Client: How does an antibody grip a largely helical surface where acidic and basic side chains sit side by side? My target is a polyhydroxyalkanoic acid system family protein from Burkholderiales.

Target: MPVLHIRRSHALGLDRARELAARWTAEAEARFGMRCSPQPGEGADIVRFQRSGVQGELRVAADCFSLEARLGLVLGAFAPRIQAEIEANLDQLLAGEAGLPPATP

Starting antibody Fv: VH: EVQLQQSGAELVRPGALVKLSCKASGFSVRVLYIHWVKQRPEQGLEWIGRILAYTGLIIYDPKFQGKASITADTSSNTAYLQLSSLTSEDTAVYYCARRSYGFGRGALAYWGQGTSVTVSS VL: DIQMTQSPASLSVSVGETVTITCRASENINNELAWYQQKQGKSPQLLVYAASNLADGVPSRFSGSGSGTQYSLKINSLQSEDFGNYYCQHGGDNSPWTFGGGTKLEIK

A model of the two together, with the target as the first chain:
């Protein structure tokens, strides 16, 4: 069973990282049918996520995001592409924070 | 556009409870903190706390622990401030506010119009 | 918690003068400081964020400066519409946010 591991450092602090994680996971829920369960903690949050063929965790900290995902057989065949898409999306999200545009409709 | 529309003025008795509302438009209260700020007549600004509705995480200034209760309802896109055991010290204007984006971390760019609460016997 | 000490508490000046308001933090806040203007009966309005960046629509006669524990708001060529209250504010991660005590700016 393929396991993706994706980590990105940032300097947002925990409050802003939580806002980005909330937006990112809300989009995953709306667009991909993901079920996300946030569990806030003292120094970091864990957001557990799952759907058919996918389950994993997003760790939200003051200085990094860490994602682990386990893929079922069908999606596992596309693991490198799925990882690249997640990494590109996360990089875009973090780059946008430095010059974040107004909220879109 | 981003707007924060607050509920109308309240005249309440000592010992009572009041719940103020702050309806957001142009963004979701699920994914951005809503902050609450108190201002007594001819006094400065006091930060009360903030909520992020997605996690249910709330942070209060310690002096408001037990006085204030912050909640949010994502289906109506509304945040609430509840004040209990009201005294004359609670007579104030209460603002809700939201941060700006970008490098303006820690700054409140969007403010509601304020709700006046008057506690009198 | 971080304490914000703002001075002066009040200031009476004439139109056209230059005004400086200061804010001292109890520890290094790494430029996480904002300035607000509040006119009588109105909500606060953001003037400066991140110590030195002007918010959109704020006249260039306003400027913020400082670092570490010491910060200033400067108003050059004071206009009659600049009358009101001014507040500094620190908003940190995972901690209570704090406002300075305020400065009442009165026009002679």
């Amino acid at each position: 069973m393929p396991v993706l591991h994706i980590r990105r450092s940032h300097a947002l602090g925990l409050d802003r990282a939580r806002e980005l994680a909330a937006r990112w996971t809300a989009e995953a829920e709306a667009r991909f049918g993901m079920r996300c369960s946030p569990q806030p903690g003292e120094g970091a949050d864990i957001v557990r996520f799952q759907r058919s063929g996918v389950q994993g965790e997003l760790r939200v900290a003051a200085d990094c995001f860490s994602l682990e995902a386990r893929l079922g057989l069908v999606l596992g065949a596309f693991a490198p592409r799925i990882q690249a898409e997640i990494e590109a999306n996360l990089d875009q999200l973090l780059a946008g924070e430095a010059g974040l545009p107004p909220a879109t409709p | 556009e981003v707007q924060l529309q607050q509920s109308g003025a309240e005249l309440v008795r000592p010992g009572a409870l009041v719940k103020l509302s702050c309806k957001a438009s142009g963004f979701s209260v699920r994914v951005l903190y809503i902050h609450w700020v108190k201002q007594r007549p001819e006094q400065g600004l006091e930060w009360i706390g903030r909520i992020l509705a997605y996690t249910g995480l709330i942070i209060y200034d310690p002096k408001f622990q037990g006085k204030a209760s912050i909640t949010a309802d994502t289906s109506s896109n509304t945040a609430y401030l509840q004040l209990s055991s009201l005294t004359s010290e609670d007579t104030a204007v209460y603002y809700c506010a939201r941060r700006s984006y970008g490098f303006g971390r820690g700054a409140l760019a969007y403010w509601g119009q304020g709700t006046s609460v008057t506690v009198s016997s | 918690d971080i304490q914000m000490t703002q001075s002066p508490a009040s200031l009476s000046v004439s139109v056209g003068e230059t005004v400086t308001i200061t804010c001292r933090a109890s520890e290094n806040i790494n430029n996480e400081l904002a300035w607000y203007q509040q006119k009588q009966g109105k909500s606060p309005q953001l003037l400066v964020y991140a110590a030195s960046n002007l918010a959109d629509g704020v006249p260039s006669r306003f400027s913020g400066s400082g670092s570490g524990t010491q910060y200033s708001l400067k108003i050059n060529s004071l206009q009659s519409e600049d009358f009101g209250n001014y507040y500094c504010q620190h908003g940190g991660d995972n901690s209570p946010w704090t406002f300075g005590g305020g400065t009442k700016l009165e026009i002679k």

Consultant: Any charge brought to such a surface may meet both partners and repelling neighbours. The structures and outcomes here are computed predictions, not measurements, and real binding may differ. Numbering is sequential along each chain, and residues without a heavy-chain or light-chain label are the target's.

Client: What happens with heavy-chain Arg99Tyr/Tyr101Ala plus light-chain Asp93Asn?

Consultant: In CDR-H3, heavy-chain Arg99 pairs with Glu19 near the like-charged Arg16, and heavy-chain Tyr101 grazes Pro102. In CDR-L3, light-chain Asp93 hydrogen-bonds to the Leu14 and Asp15 backbone. Predicted binding is reduced. The asparagine keeps those bonds and the alanine meets Arg16, but the new tyrosine only rests against Glu19, making the lost salt bridge a plausible cause.

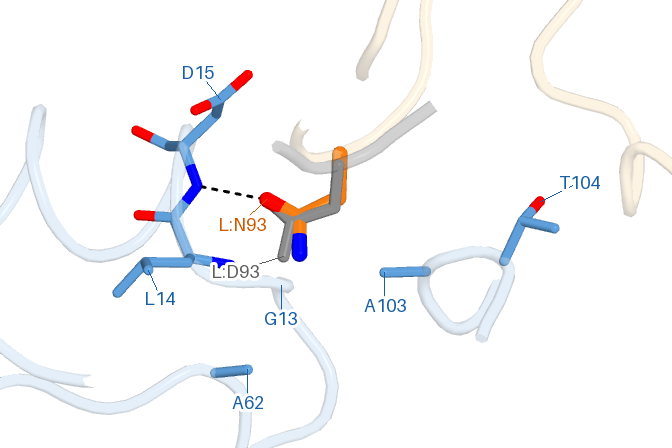
Light-chain Asp93Asn, old side chain gray and new orange, beside target Gly13, Leu14 and Asp15 in blue. In every panel, a dashed line is a polar contact in that particular model; some don't hold up in repeat predictions, and the text doesn't count them.

Client: And heavy-chain Tyr33Thr/Tyr54Glu/Arg105Trp?

Consultant: The original residues hydrogen-bond to Asp15, Thr25 and the Ala11 and Leu12 backbone, respectively. Predicted binding is sharply reduced. The antibody cannot be placed reliably, so contacts cannot single out a cause.

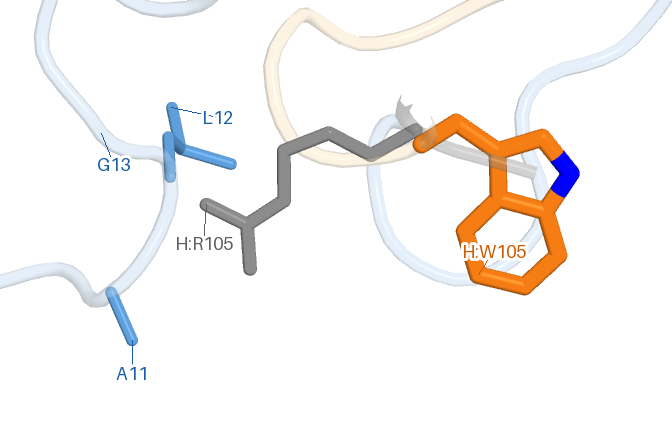
Heavy-chain Arg105Trp, overlaid on the earlier pose, near target Ala11, Leu12 and Gly13.

Client: What about light-chain Asp93Tyr alone?

Consultant: The aspartate lies along Gly13, Leu14 and Asp15. This swap is predicted to diminish binding greatly. Tyrosine bonds to the Leu12 backbone instead of that of Leu14 and Asp15, suggesting that a short polar side chain fits better.

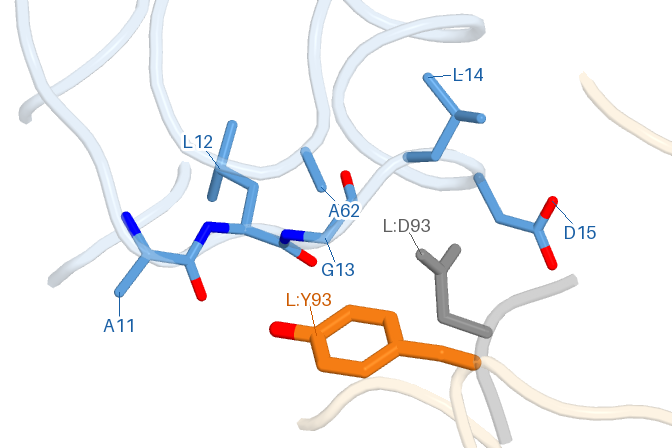
Light-chain Asp93Tyr beside target Leu12, Gly13, Leu14 and Asp15.

Client: How does heavy-chain Tyr33Ile fare?

Consultant: This CDR-H1 tyrosine touches Asp15 and Glu19, hydrogen-bonding to Asp15. Predicted binding is essentially unchanged, so the starting design remains the current lead. Isoleucine keeps the packing and a main-chain bond to Glu19, so the hydroxyl looks dispensable.

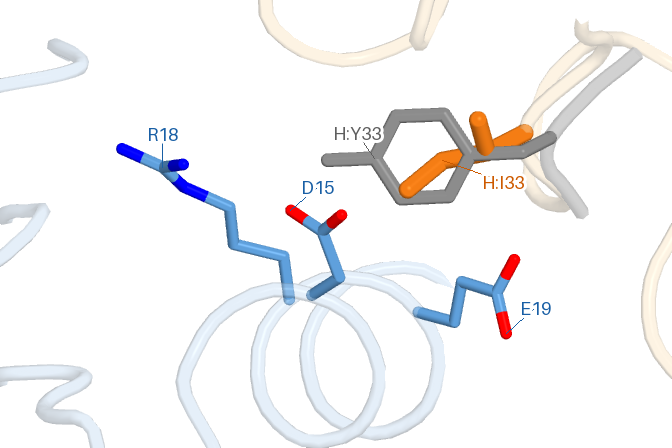
Heavy-chain Tyr33Ile beside target Asp15, Arg18 and Glu19.

Client: And heavy-chain Tyr33Trp/Tyr54Arg with light-chain Asp93Tyr?

Consultant: Heavy-chain Tyr54, in CDR-H2, lies against Ala22 and Pro38, while the other two residues meet Asp15. Predicted binding is greatly reduced, with no dependable pose. The light-chain swap, harmful alone, may contribute.

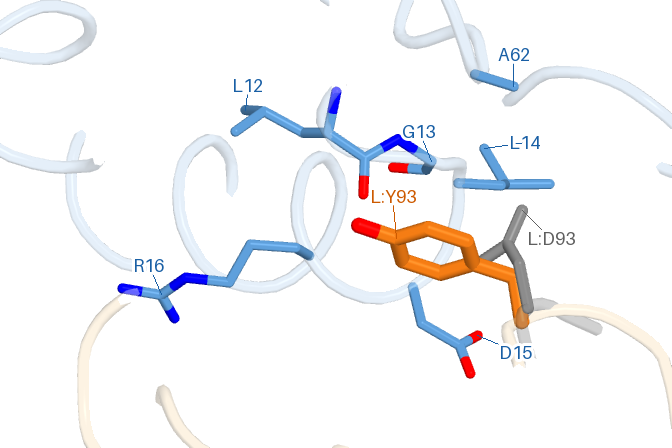
Light-chain Asp93Tyr, overlaid on the earlier pose, near target Gly13, Leu14 and Asp15.

Client: What of heavy-chain Leu32Tyr/Tyr101Ile with light-chain Asn53Asp?

Consultant: The leucine touches Glu19, the tyrosine grazes Pro102, and the CDR-L2 asparagine has no lasting contact. Predicted binding is improved, making this the current lead. Both new heavy-chain residues reach Arg23, and the isoleucine also meets Glu97, while the aspartate stays unengaged. Packing against those long charged side chains probably helps, though no swap is isolated.

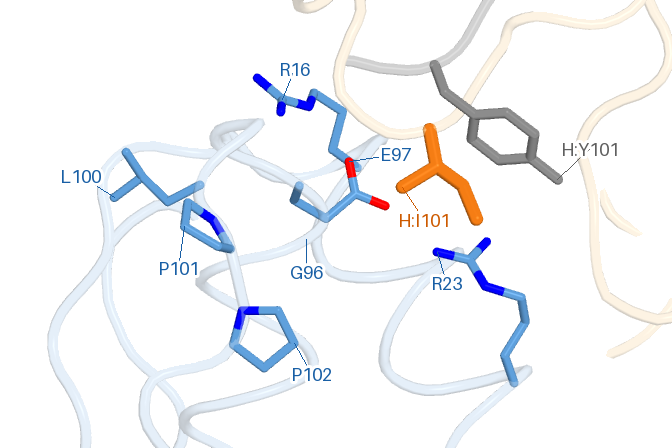
Heavy-chain Tyr101Ile near target Arg23, Glu97 and Pro102.

Client: How about heavy-chain Tyr54Phe/Arg99Ala/Gly102Ser?

Consultant: The tyrosine bonds to Thr25, the arginine now pairs with both Glu19 and Glu97, and the glycine skims the Glu97 region. This round is predicted to diminish binding. Phenylalanine gains Val47 but loses the Thr25 bond, and neither alanine nor serine holds a contact. The missing polar interactions are likely responsible.

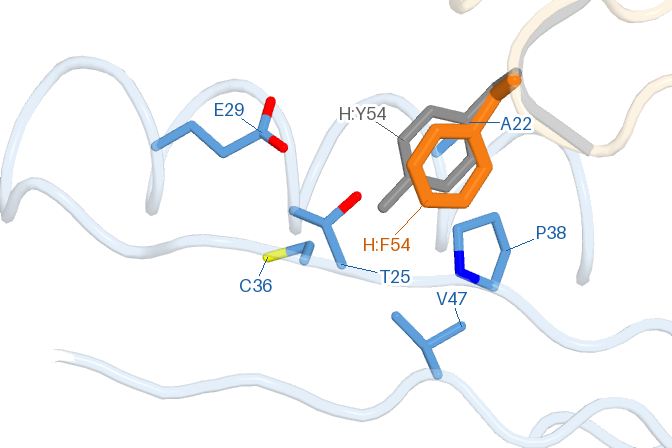
Heavy-chain Tyr54Phe near target Ala22, Thr25, Pro38 and Val47.

Client: And heavy-chain Tyr33Phe?

Consultant: In the current lead, the tyrosine touches Asp15 and Glu19 without a side-chain hydrogen bond. The swap is predicted to boost binding and is carried forward. Phenylalanine keeps those contacts and adds Arg18, perhaps settling better without an unpartnered hydroxyl.

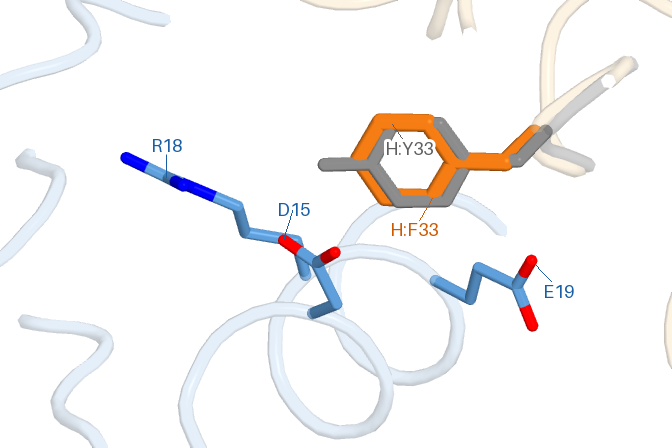
Heavy-chain Tyr33Phe beside target Asp15, Arg18 and Glu19.

Client: What follows from heavy-chain Arg30Tyr/Leu52Phe with light-chain Asp93Tyr?

Consultant: The arginine pairs with Glu29, the leucine leans on Arg18, and the aspartate holds the target backbone. Predicted binding is steeply reduced. Phenylalanine adds Glu19 and Ala22, and light-chain Tyr93 reaches Ala62, but the salt bridge and backbone bonds disappear. Extra packing apparently cannot replace them.

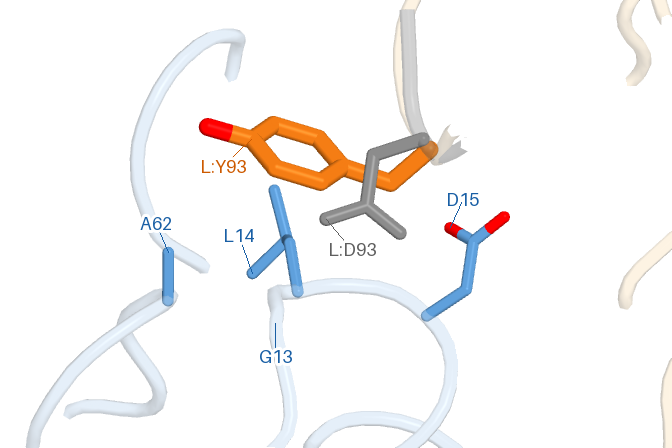
Light-chain Asp93Tyr near target Gly13, Leu14, Asp15 and Ala62.

Client: And heavy-chain Phe33Trp with light-chain Gly91Ser?

Consultant: The phenylalanine touches Asp15, Arg18 and Glu19; the CDR-L3 glycine has no stable contact. Predicted binding is improved, and both swaps join the current lead. Tryptophan hydrogen-bonds to the Asp15 backbone, while light-chain Asn94 gains contacts with Leu14, Asp15 and Arg18. The indole offers both a broad face and a hydrogen-bond donor, but the serine, though unengaged, might help by shaping its loop.

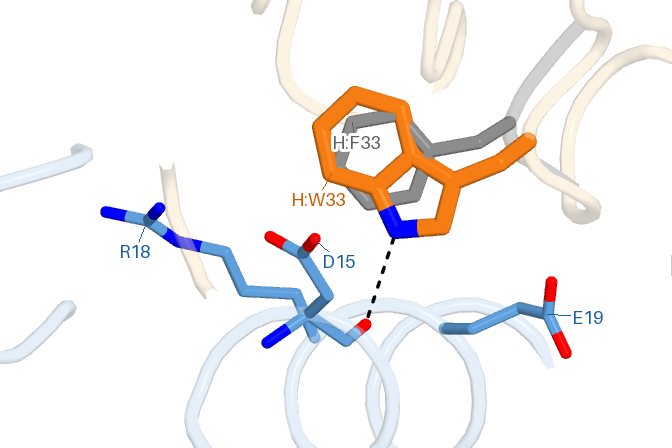
Heavy-chain Phe33Trp beside target Asp15, Arg18 and Glu19.

Client: What does heavy-chain Trp33Gly do?

Consultant: The tryptophan covers Asp15 and Glu19. Removing it is predicted to diminish binding severely. Glycine retains only the main-chain bond to Glu19, and heavy-chain Tyr32 loses its Glu19 contact, so bulk here seems necessary.

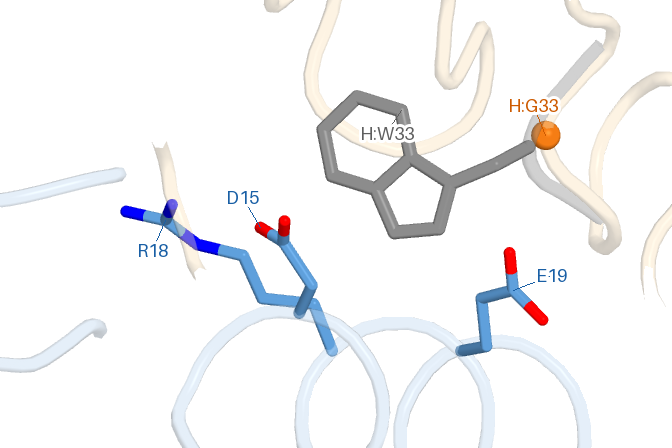
Heavy-chain Trp33Gly beside target Asp15, Arg18 and Glu19.

Client: And heavy-chain Arg105Leu?

Consultant: This CDR-H3 arginine now lies against Arg16. Predicted binding is reduced. Leucine hardly reaches Arg16, and light-chain Asn94 loses Leu14. Arginine's length may outweigh the cost of neighbouring positive charges.

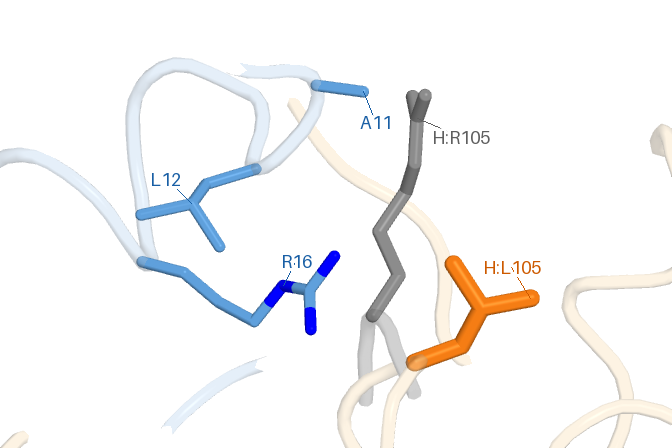
Heavy-chain Arg105Leu near target Ala11, Leu12 and Arg16.

Client: What about heavy-chain Leu52Val?

Consultant: The leucine, in CDR-H2, rests on Arg18. Predicted binding is greatly reduced. Valine, one carbon shorter, apparently cannot reach it, and heavy-chain Ile101 also loses Arg23, hinting at a wider shift.

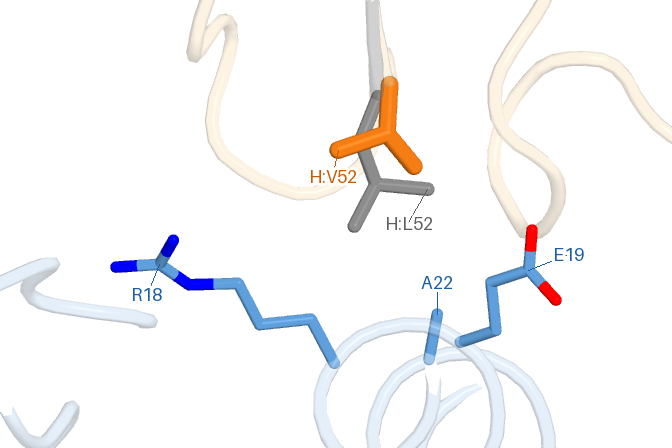
Heavy-chain Leu52Val near target Arg18, Glu19 and Ala22.

Client: And heavy-chain Arg50Phe/Tyr54Arg with light-chain Asp93Ile?

Consultant: The arginine pairs with Asp15, the tyrosine bonds to Thr25, and the aspartate grips the Leu14 and Asp15 backbone. This round is predicted to diminish binding sharply. No trustworthy pose emerges, so blaming the loss of those polar partners is conjecture.

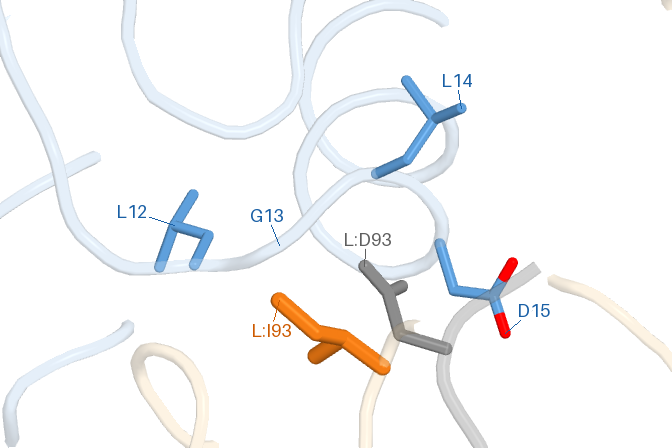
Light-chain Asp93Ile, overlaid on the earlier pose, near target Gly13, Leu14 and Asp15.

Client: How does light-chain Asp93Tyr alone fare in the current lead?

Consultant: The aspartate still bonds to that backbone, despite Asp15's nearby negative charge. Predicted binding is reduced. Tyrosine touches Gly13, Leu14 and Ala62 without those bonds, and light-chain Asn94 loses Leu14 and Asp15. The ring probably disrupts the local hydrogen bonding.

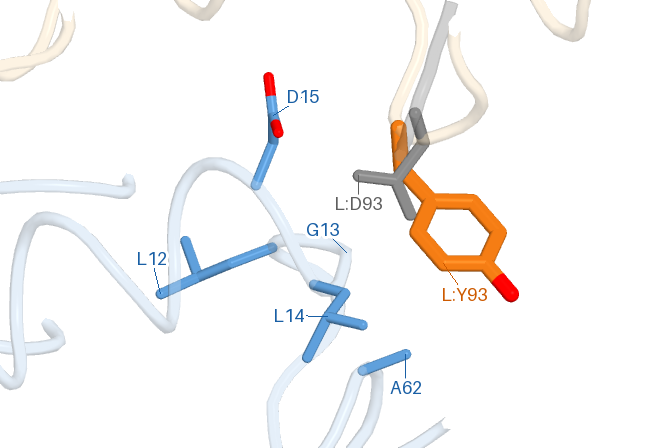
Light-chain Asp93Tyr beside target Gly13, Leu14, Asp15 and Ala62.

Client: And heavy-chain Trp33Leu/Thr55Ile/Gly102Ser?

Consultant: The tryptophan bonds to the Asp15 backbone, the threonine brushes Pro38, Pro40 and Asp45, and the glycine skims the Glu97 region. Predicted binding is strongly reduced. Leucine keeps the packing but not that bond, isoleucine meets Arg18 and Pro38 while heavy-chain Leu57 loses Pro40, and serine holds no contact. The lost indole may matter, but any of these swaps could contribute.

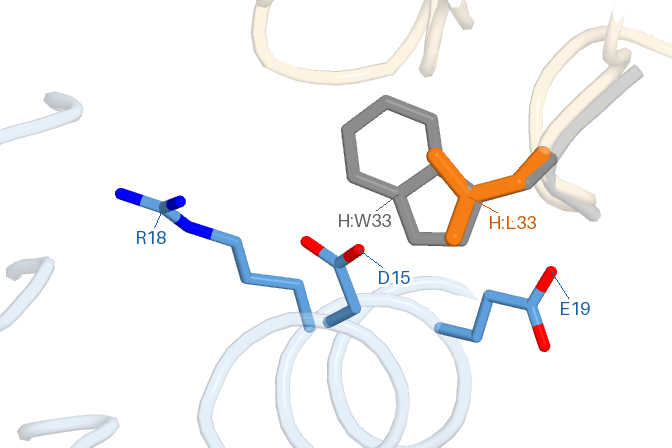
Heavy-chain Trp33Leu beside target Asp15, Arg18 and Glu19.

Client: Which design comes out best overall?

Consultant: The one carrying heavy-chain Leu32Tyr/Tyr33Trp/Tyr101Ile and light-chain Asn53Asp/Gly91Ser. Its predicted binding is greatly improved over the start, and its interface is modelled with confidence.

Final design: VH: EVQLQQSGAELVRPGALVKLSCKASGFSVRVYWIHWVKQRPEQGLEWIGRILAYTGLIIYDPKFQGKASITADTSSNTAYLQLSSLTSEDTAVYYCARRSIGFGRGALAYWGQGTSVTVSS VL: DIQMTQSPASLSVSVGETVTITCRASENINNELAWYQQKQGKSPQLLVYAASDLADGVPSRFSGSGSGTQYSLKINSLQSEDFGNYYCQHSGDNSPWTFGGGTKLEIK

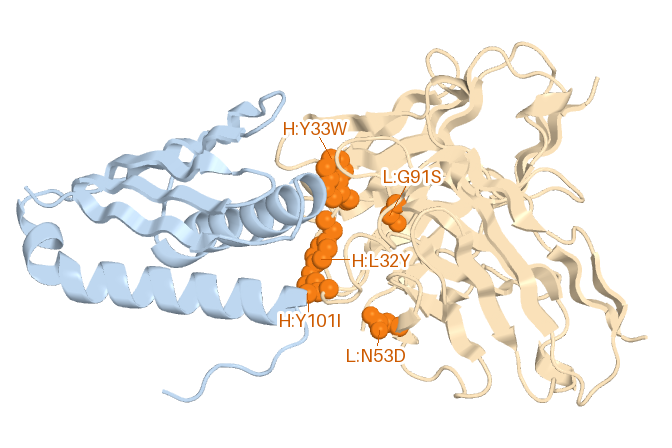
The final complex, target pale blue and binder pale orange, with side chains that differ from the start as orange spheres.

Client: So what does this target want from a binder?

Consultant: The predictions favor packing against its charged side chains, secured by well-placed polar bonds. Heavy-chain position 33 needs bulk over Asp15 and Glu19, preferably phenylalanine or tryptophan. Heavy-chain Leu52 needs its reach to Arg18, and heavy-chain Arg105 its reach to Arg16. Light-chain position 93 suits a short hydrogen-bond acceptor such as aspartate against the Leu14 and Asp15 backbone.

Less certainly, because the evidence comes from combined swaps, they favor heavy-chain Tyr32 and Ile101 against Arg23, heavy-chain Tyr54 bonded to Thr25, and heavy-chain Arg30, Arg50 and Arg99 facing the target's carboxylates. They disfavor stripping heavy-chain position 33 to glycine, shortening heavy-chain Leu52, putting tyrosine at light-chain position 93, and trading salt bridges or backbone hydrogen bonds for hydrophobic contact alone.